# Side-chain changes in a minibinder for a Prochlorococcus ATPase

The target is an ATPase involved in DNA repair from Prochlorococcus, possibly just one domain of it: MSATWLDELERVLEERLTDFLRENPYQELLLHQQHQKDHYQNLKRQRQQLQKEAEELRRQLLTLAGEVREWSTRSNRARKAGASALADRAEQHIADLMEQGRQLWSDLDQLGNRFKDVERKFCALSEQSAKNSSTLEEDWKRFAAQQELQELIRKRDKTN

The starting design is a 63-residue minibinder: MTKKEKEKIAEGIFNQFKFTLESGIFSDEQLEELVVEFLSAFYPEFGEDDIEEIAKLVVKRAQ

Here is the predicted structure of the unmutated complex.
Amino acid sequence: MSATWLDELERVLEERLTDFLRENPYQELLLHQQHQKDHYQNLKRQRQQLQKEAEELRRQLLTLAGEVREWSTRSNRARKAGASALADRAEQHIADLMEQGRQLWSDLDQLGNRFKDVERKFCALSEQSAKNSSTLEEDWKRFAAQQELQELIRKRDKTN
Amino acid sequence: MTKKEKEKIAEGIFNQFKFTLESGIFSDEQLEELVVEFLSAFYPEFGEDDIEEIAKLVVKRAQ
């Protein structure tokens, strides 16, 4: 008599204690989700900064290309007019601009590599978030356990 | 200029600047403009139609 009723009560209390112990993992999950959100915001800021730097380098490259074309026109005009010393100086200036252009391209390509690294980190963060989300099967198991507890409570009330 | 020569030039440009071209940091239109402007400045002996075709080939390779 008393052992049977107390055994059922103890079992229900142990299940509720198990639910309380799950709160510790739940609090760890919430903290982990906050750290992932902070990491995402940091990556977003890094990406935005890299885009601004790339736009500036692109503008510098386009400006430089315009300068090369203008000095090429000037060099041809000087050559055609027989001002060969002036034409030679213009061609040297063009060579200097082309070297600057190669350096700017190198800087832009290094920046593109950093941009790919940030995107790789975004992909890794997305994969980790998917692994940490509850599955439908886990949600179903949680739902089923709650239904089972309610049924046990209903049976206890019915016998009493 | 032959189609094969244009493709060789486009491959060389793509391989030299692979990270920029593959990064997704610029739109296809921005990349095409950049390549066209530099080819026009650095290789004026190419025809404008050839330069535009080479730039499109570079952008296509980046996809």

The site is helical, spanning target residues L50 to R69 and M98 to K116, and mixes nonpolar side chains with charged ones. The binder meets it with helix 1, a loop and helix 2. Below, residues numbered 50 or higher are the target's, and lower numbers are the binder's. All structures and binding effects here are computed predictions, not experimental measurements.

## F to Y at position 17, F to G at position 19, E to A at position 37

Q: In binder helix 1, F17 rests on target W105, while F19 lies against D109, G112 and N113 and hydrogen-bonds to D109 through its backbone. In helix 2, E37 touches L62 and forms a salt bridge with R69. What happens with Y17, G19 and A37?

A: Predicted binding is improved, and all three changes are carried forward. Y17 stays on W105, G19 keeps only the backbone bond, and A37 makes a backbone hydrogen bond to R69. Nearby, T20 loses a hydrogen bond to D109 and S23 leaves F115. These contacts do not explain the gain, and no single change can be credited.

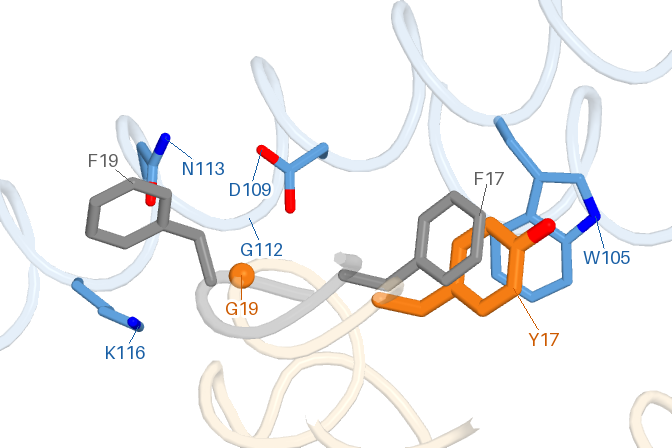
F to G at position 19 and F to Y at position 17 near target W105, D109, G112 and N113, with old side chains gray, new ones orange and target residues blue. The close-ups each come from a single predicted structure, whose polar contacts are dashed; some don't hold up in repeat predictions, and the text doesn't count them.

## E to D at position 33

Q: E33, in helix 2, forms a salt bridge with target R58 and touches L62. What does the shorter D do?

A: Predicted binding is essentially unchanged, so E33 stays. D33 gives up L62 but keeps the salt bridge, suggesting that charge matters more than length here.

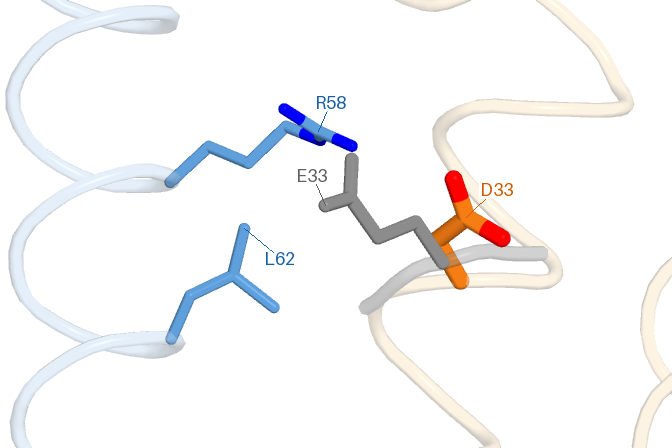
E to D at position 33, with target R58 and L62.

## F to L at position 26, A to K at position 37, F to V at position 38

Q: Loop residue F26 lies against target A54, R58 and L108. In helix 2, the A37 backbone bonds to R69, and F38 contacts L61, A65 and W105. How do L26, K37 and V38 compare?

A: The variant leaves predicted binding about level and is not kept. L26 retains its partners and adds E55, K37 trades R69 for L62, and V38 holds only W105. Neighboring I25 gains L50, L111 and G112, so gains and losses may cancel.

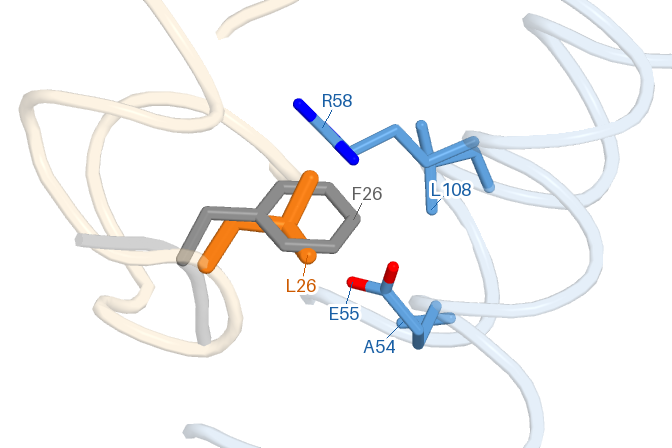
F to L at position 26, with target A54, E55, R58 and L108.

## L to F at position 34

Q: L34, in helix 2, sits among target R58, L61, L62 and W105. What follows when it becomes F?

A: Predicted binding is greatly reduced, and L34 stays. The binder can no longer be placed reliably, so its new contacts are unknown. The rigid ring is probably too bulky for this space.

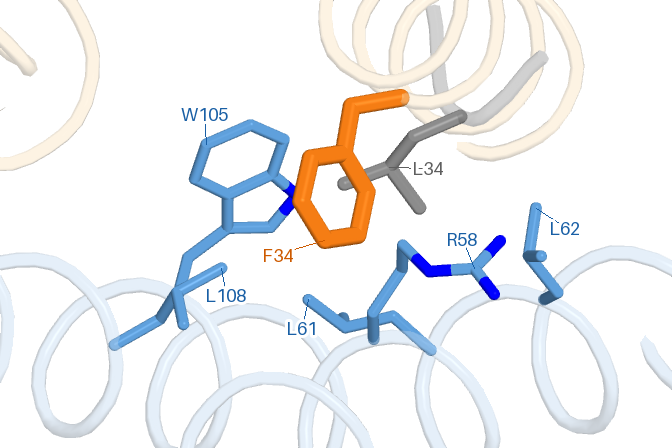
L to F at position 34, with target R58, L61, L62, W105 and L108.

## F to Y at position 38

Q: F38, in helix 2, touches target L61, A65 and W105. What is the effect of the added hydroxyl of Y?

A: With Y38, predicted binding is improved, and this becomes the best design so far. The ring keeps only its W105 contact, and no new hydrogen bond to the target appears. It may sit more favorably against the tryptophan, but the contacts leave the cause open.

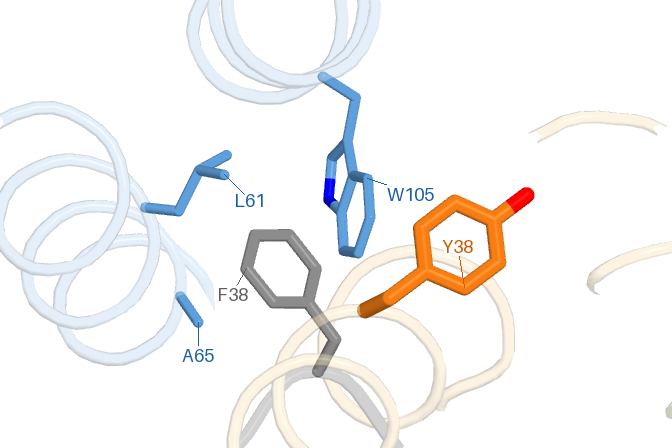
F to Y at position 38, with target L61, A65 and W105.

## E to L at position 22

Q: E22, in helix 1, only grazes target K116 in the current model. How does nonpolar L fare?

A: The change reduces predicted binding and is dropped. L22 also grazes K116, and Y17 gains contact with D109. Losing a negative charge near the lysine is the likely cost, since E22 forms a salt bridge with it in the starting model.

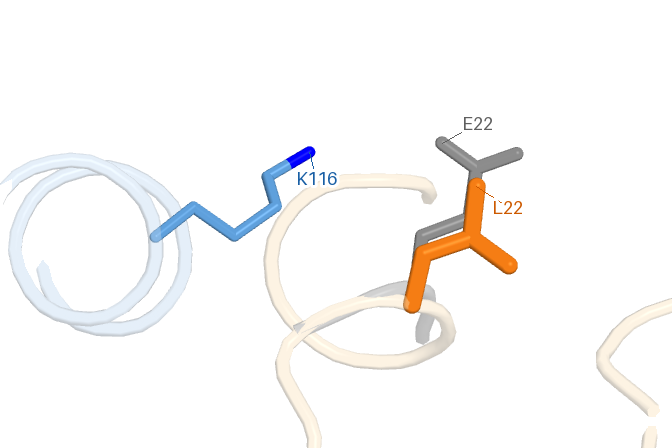
E to L at position 22, with target K116.

## Q to Y at position 30

Q: Q30, in helix 2, leans on target R58. What happens with an aromatic Y there?

A: Predicted binding is reduced, so Q30 remains. Y30 still touches R58 and gains no partner. A flexible polar side chain may suit this charged spot better than a ring, though the contacts show no difference.

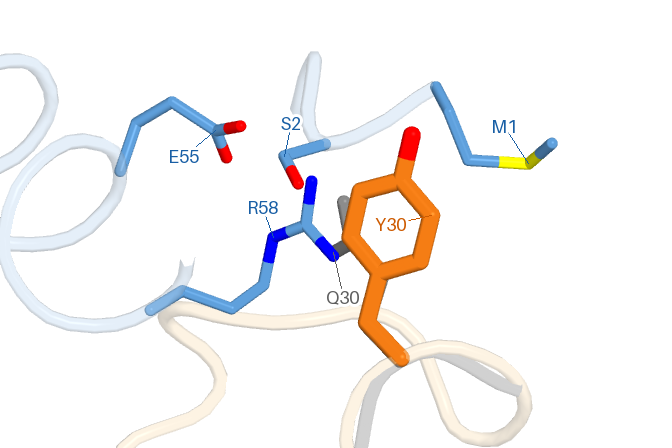
Q to Y at position 30, with target residues including E55 and R58.

## A to V at position 41

Q: A41, in helix 2, contacts target A65 and V68. What does the larger V do?

A: This change improves predicted binding and joins the best design so far. V41 has the same partners, while F42 gains G101 and Y17 gains D109. The extra methyl groups probably fill this nonpolar patch more snugly.

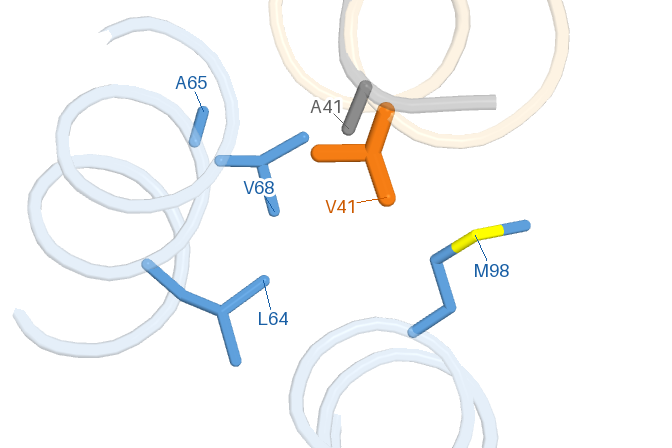
A to V at position 41, with target L64, A65, V68 and M98.

## Q to T at position 16, E to F at position 33, V to P at position 35

Q: Q16, in helix 1, brushes target D109. In helix 2, E33 pairs with R58 and touches L62, and V35 brushes W105. What comes of T16, F33 and P35?

A: Predicted binding is sharply reduced, and none is kept. T16 and P35 have no lasting hold on the target, and F33 merely skims L62. G19 and T20 lose hydrogen bonds to D109, although Q30 gains one to E55. The lost salt bridge and a proline within a helix are both plausible causes.

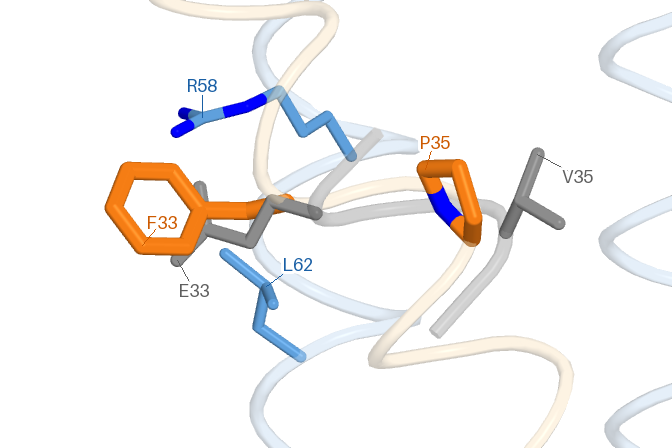
E to F at position 33 and V to P at position 35, with target R58 and L62.

## Y to F at position 17

Q: Y17, in helix 1, now touches target W105 and D109. What happens on returning to F?

A: Predicted binding is about the same, and Y17 is retained. F17 keeps W105 but not D109, while L34 gains L108. The hydroxyl seems to contribute little in this setting.

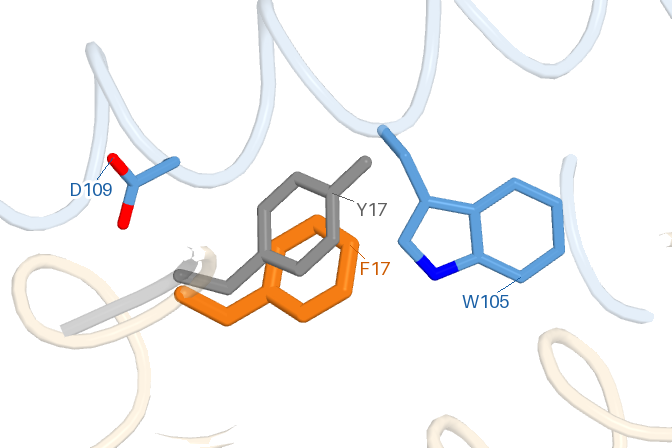
Y to F at position 17, with target W105 and D109.

## F to T at position 26

Q: F26 reaches from the loop to target A54, R58 and L108. How does the small, polar T compare?

A: Here predicted binding is reduced, so F26 stays. T26 makes no persistent contact, although I25 picks up L50 and L111. Threonine is probably too short to reach the surface the ring covers.

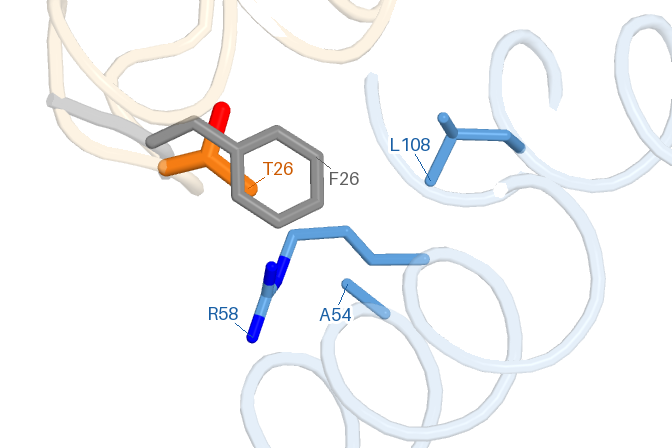
F to T at position 26, with target A54, R58 and L108.

## F to Q at position 26

Q: What if the same F26, against target A54, R58 and L108, becomes the longer polar Q?

A: Predicted binding is effectively unchanged, and the variant is set aside. Q26 keeps only R58. I25 gains L50, and T20 rests on D109 but loses its bond to that residue's backbone. Since Q reaches R58 and T does not, reach may matter more than aromatic character.

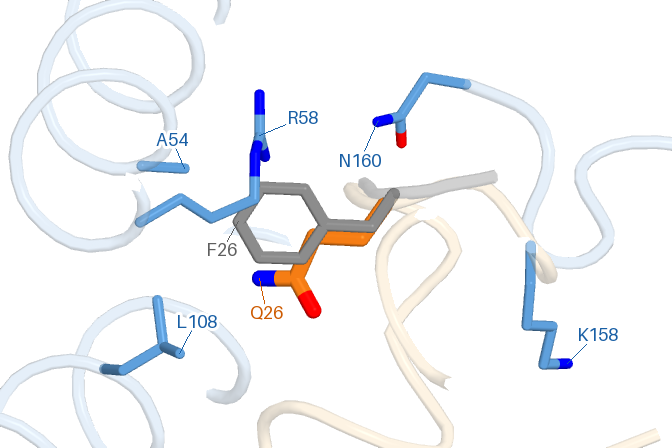
F to Q at position 26, with target residues including A54, R58 and L108.

## Y to N at position 17

Q: Y17 lies against target W105 and D109. What follows from replacing its ring with the small amide of N?

A: There is no clear change in predicted binding, and Y17 stays. N17 only brushes both partners. L34 gains L108 and F42 gains W105, while T20 loses its bond to the L108 backbone and I25 leaves Q51. The ring appears dispensable, perhaps because other residues also cover W105.

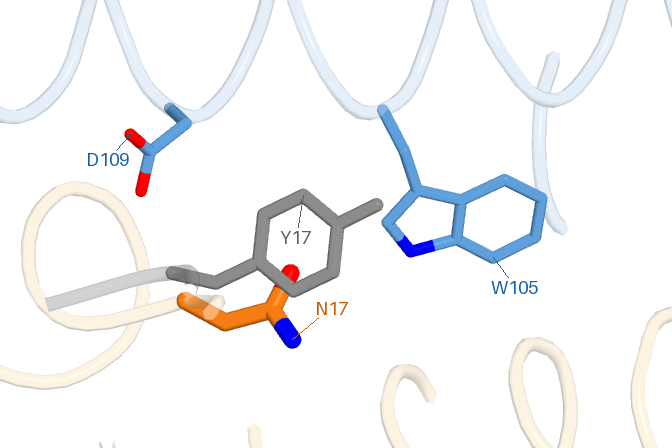
Y to N at position 17, with target W105 and D109.

## S to Q at position 23, I to V at position 25, V to I at position 41

Q: S23, in helix 1, touches target G112, and loop residue I25 touches Q51, A54 and F115. V41, in helix 2, sits on A65 and V68. How do Q23, V25 and I41 fare?

A: Together they greatly reduce predicted binding and are discarded. Q23 adds F115 and a hydrogen bond to the L108 backbone, which T20 no longer bonds to. V25 loses A54, and I41 adds L64 and M98. The larger side chains may crowd the interface, but no one change can be blamed.

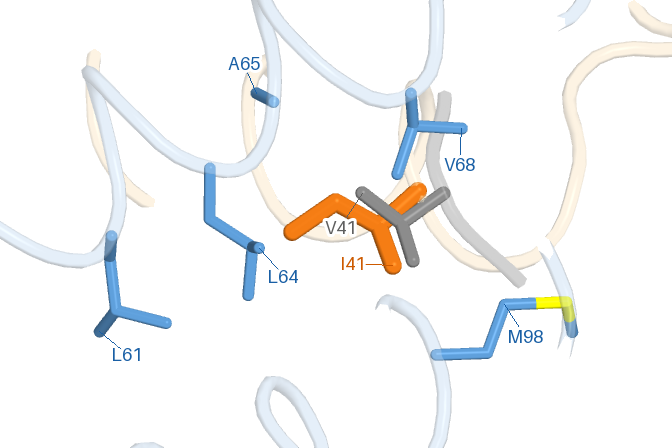
V to I at position 41, with target L61, L64, A65, V68 and M98.

## L to V at position 34

Q: L34 now contacts target R58, L61 and W105 from helix 2. What does the shorter V do?

A: Predicted binding is reduced, and L34 is kept. V34 misses L61, E33 leaves L62, and G19 loses its bond to D109. Taken with the F variant, this suggests a space closely matched to leucine.

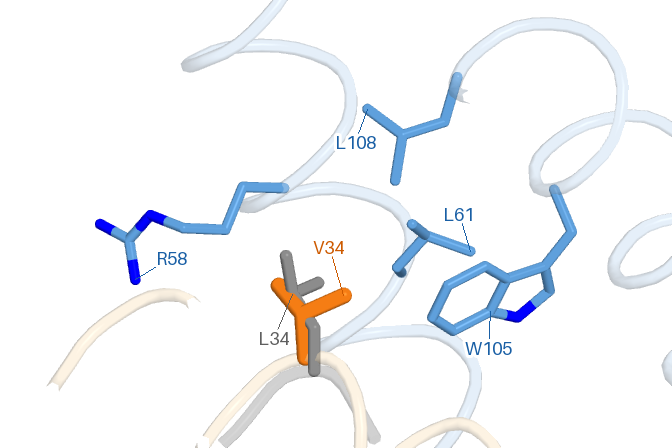
L to V at position 34, with target R58, L61, W105 and L108.

## G to K at position 19, E to F at position 22, F to I at position 26

Q: In helix 1, the G19 backbone bonds to target D109, and E22 now forms a salt bridge with K116. F26, in the loop, covers A54, R58 and L108. What happens with K19, F22 and I26?

A: The result is much reduced predicted binding, and the variant is dropped. The K19 backbone bonds to K116 instead, F22 has no stable contact, and I26 only skims A54. T20 rearranges its bonds to D109 and loses the one to L108. The lost charge pair and R58 contact may both contribute, echoing the single changes at 22 and 26.

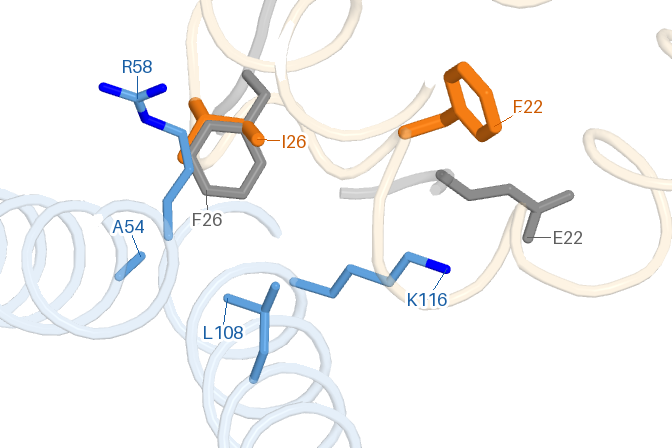
F to I at position 26 and E to F at position 22, with target A54, R58, L108 and K116.

## Q to E at position 30

Q: Q30, in helix 2, rests against target R58. What does the negative charge of E do?

A: Predicted binding is nearly unchanged, so Q30 stays. E30 touches R58 without forming a salt bridge. Nearby target E55 may offset any attraction to the arginine.

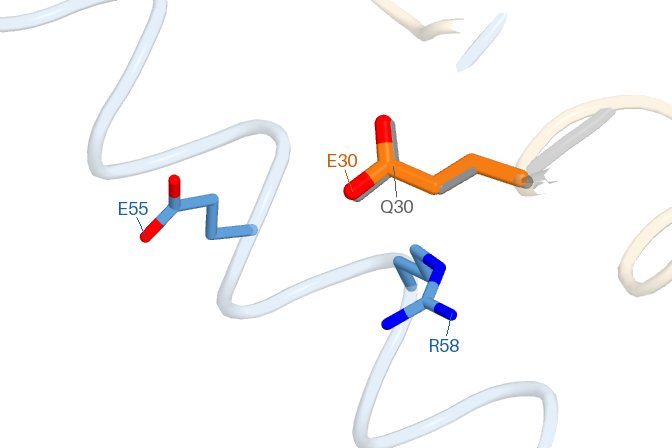
Q to E at position 30, with target E55 and R58.

## Y to R at position 17, L to A at position 34, A to G at position 37

Q: Y17, in helix 1, touches target W105 and D109. In helix 2, L34 contacts R58, L61 and W105, and A37 now grazes L62 and A65. How do R17, A34 and G37 compare?

A: Predicted binding is strongly reduced, and none is carried forward. R17 keeps both partners, A34 retains only R58, and G37 brushes L61, L62 and A65. The salt bridge from E22 to K116 also disappears. Shrinking L34 is a likely cause, given the V variant, and glycine may loosen the helix, but these effects cannot be separated.

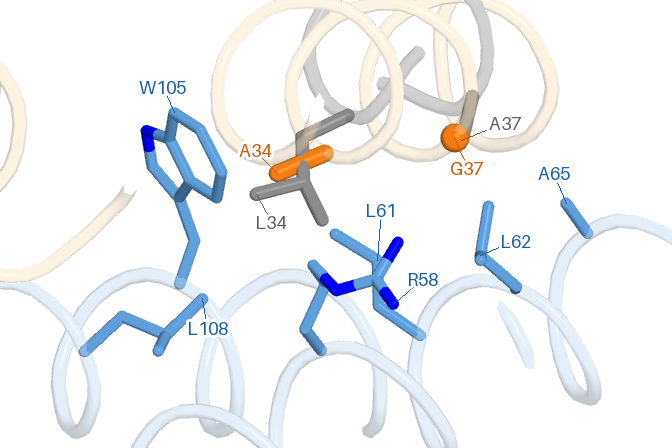
L to A at position 34 and A to G at position 37, with target R58, L61, L62, A65, W105 and L108.

## The final design

The best design overall comes from the variant with A to V at position 41: MTKKEKEKIAEGIFNQYKGTLESGIFSDEQLEELVVAYLSVFYPEFGEDDIEEIAKLVVKRAQ

It differs from the start in having Y17, G19, A37, Y38 and V41. Its predicted binding is greatly improved over the starting design, and its interface is modelled with confidence.

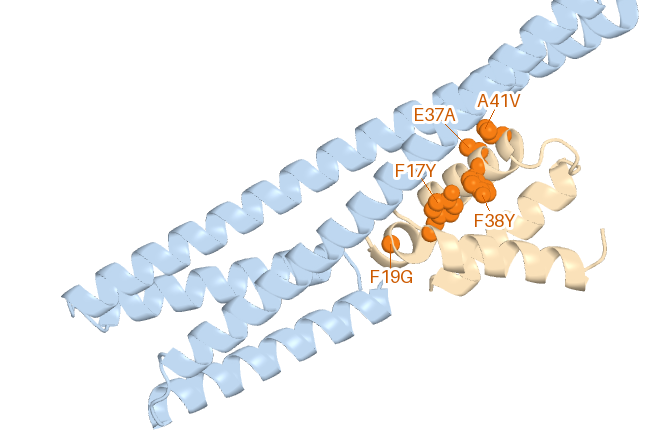
The whole final complex, with the target pale blue, the binder pale orange and side chains that differ from the start as orange spheres.

## What this target wants from a binder

The predictions favor a closely fitted nonpolar center in helix 2: L at 34 against target L61 and W105, Y at 38 beside W105, and V at 41 on A65 and V68. Around it, they favor acidic side chains at 22 near K116 and at 33 near R58, where E or D serves. Position 26 seems to need enough reach to meet R58, as F and Q have. Position 30 accepts Q or E, and position 17 accepts Y, F or N.

The G19 backbone and T20 hydrogen-bond to the target around L108 and D109, while I25 and F42 cover opposite ends of the site. None of these is tested alone, so their importance is inferred from contacts.

The predictions argue against F or V at 34, T at 26, Y at 30 and L at 22. Proline or glycine in helix 2 and larger side chains at 23 and 41 deserve caution, though that evidence comes only from combined changes.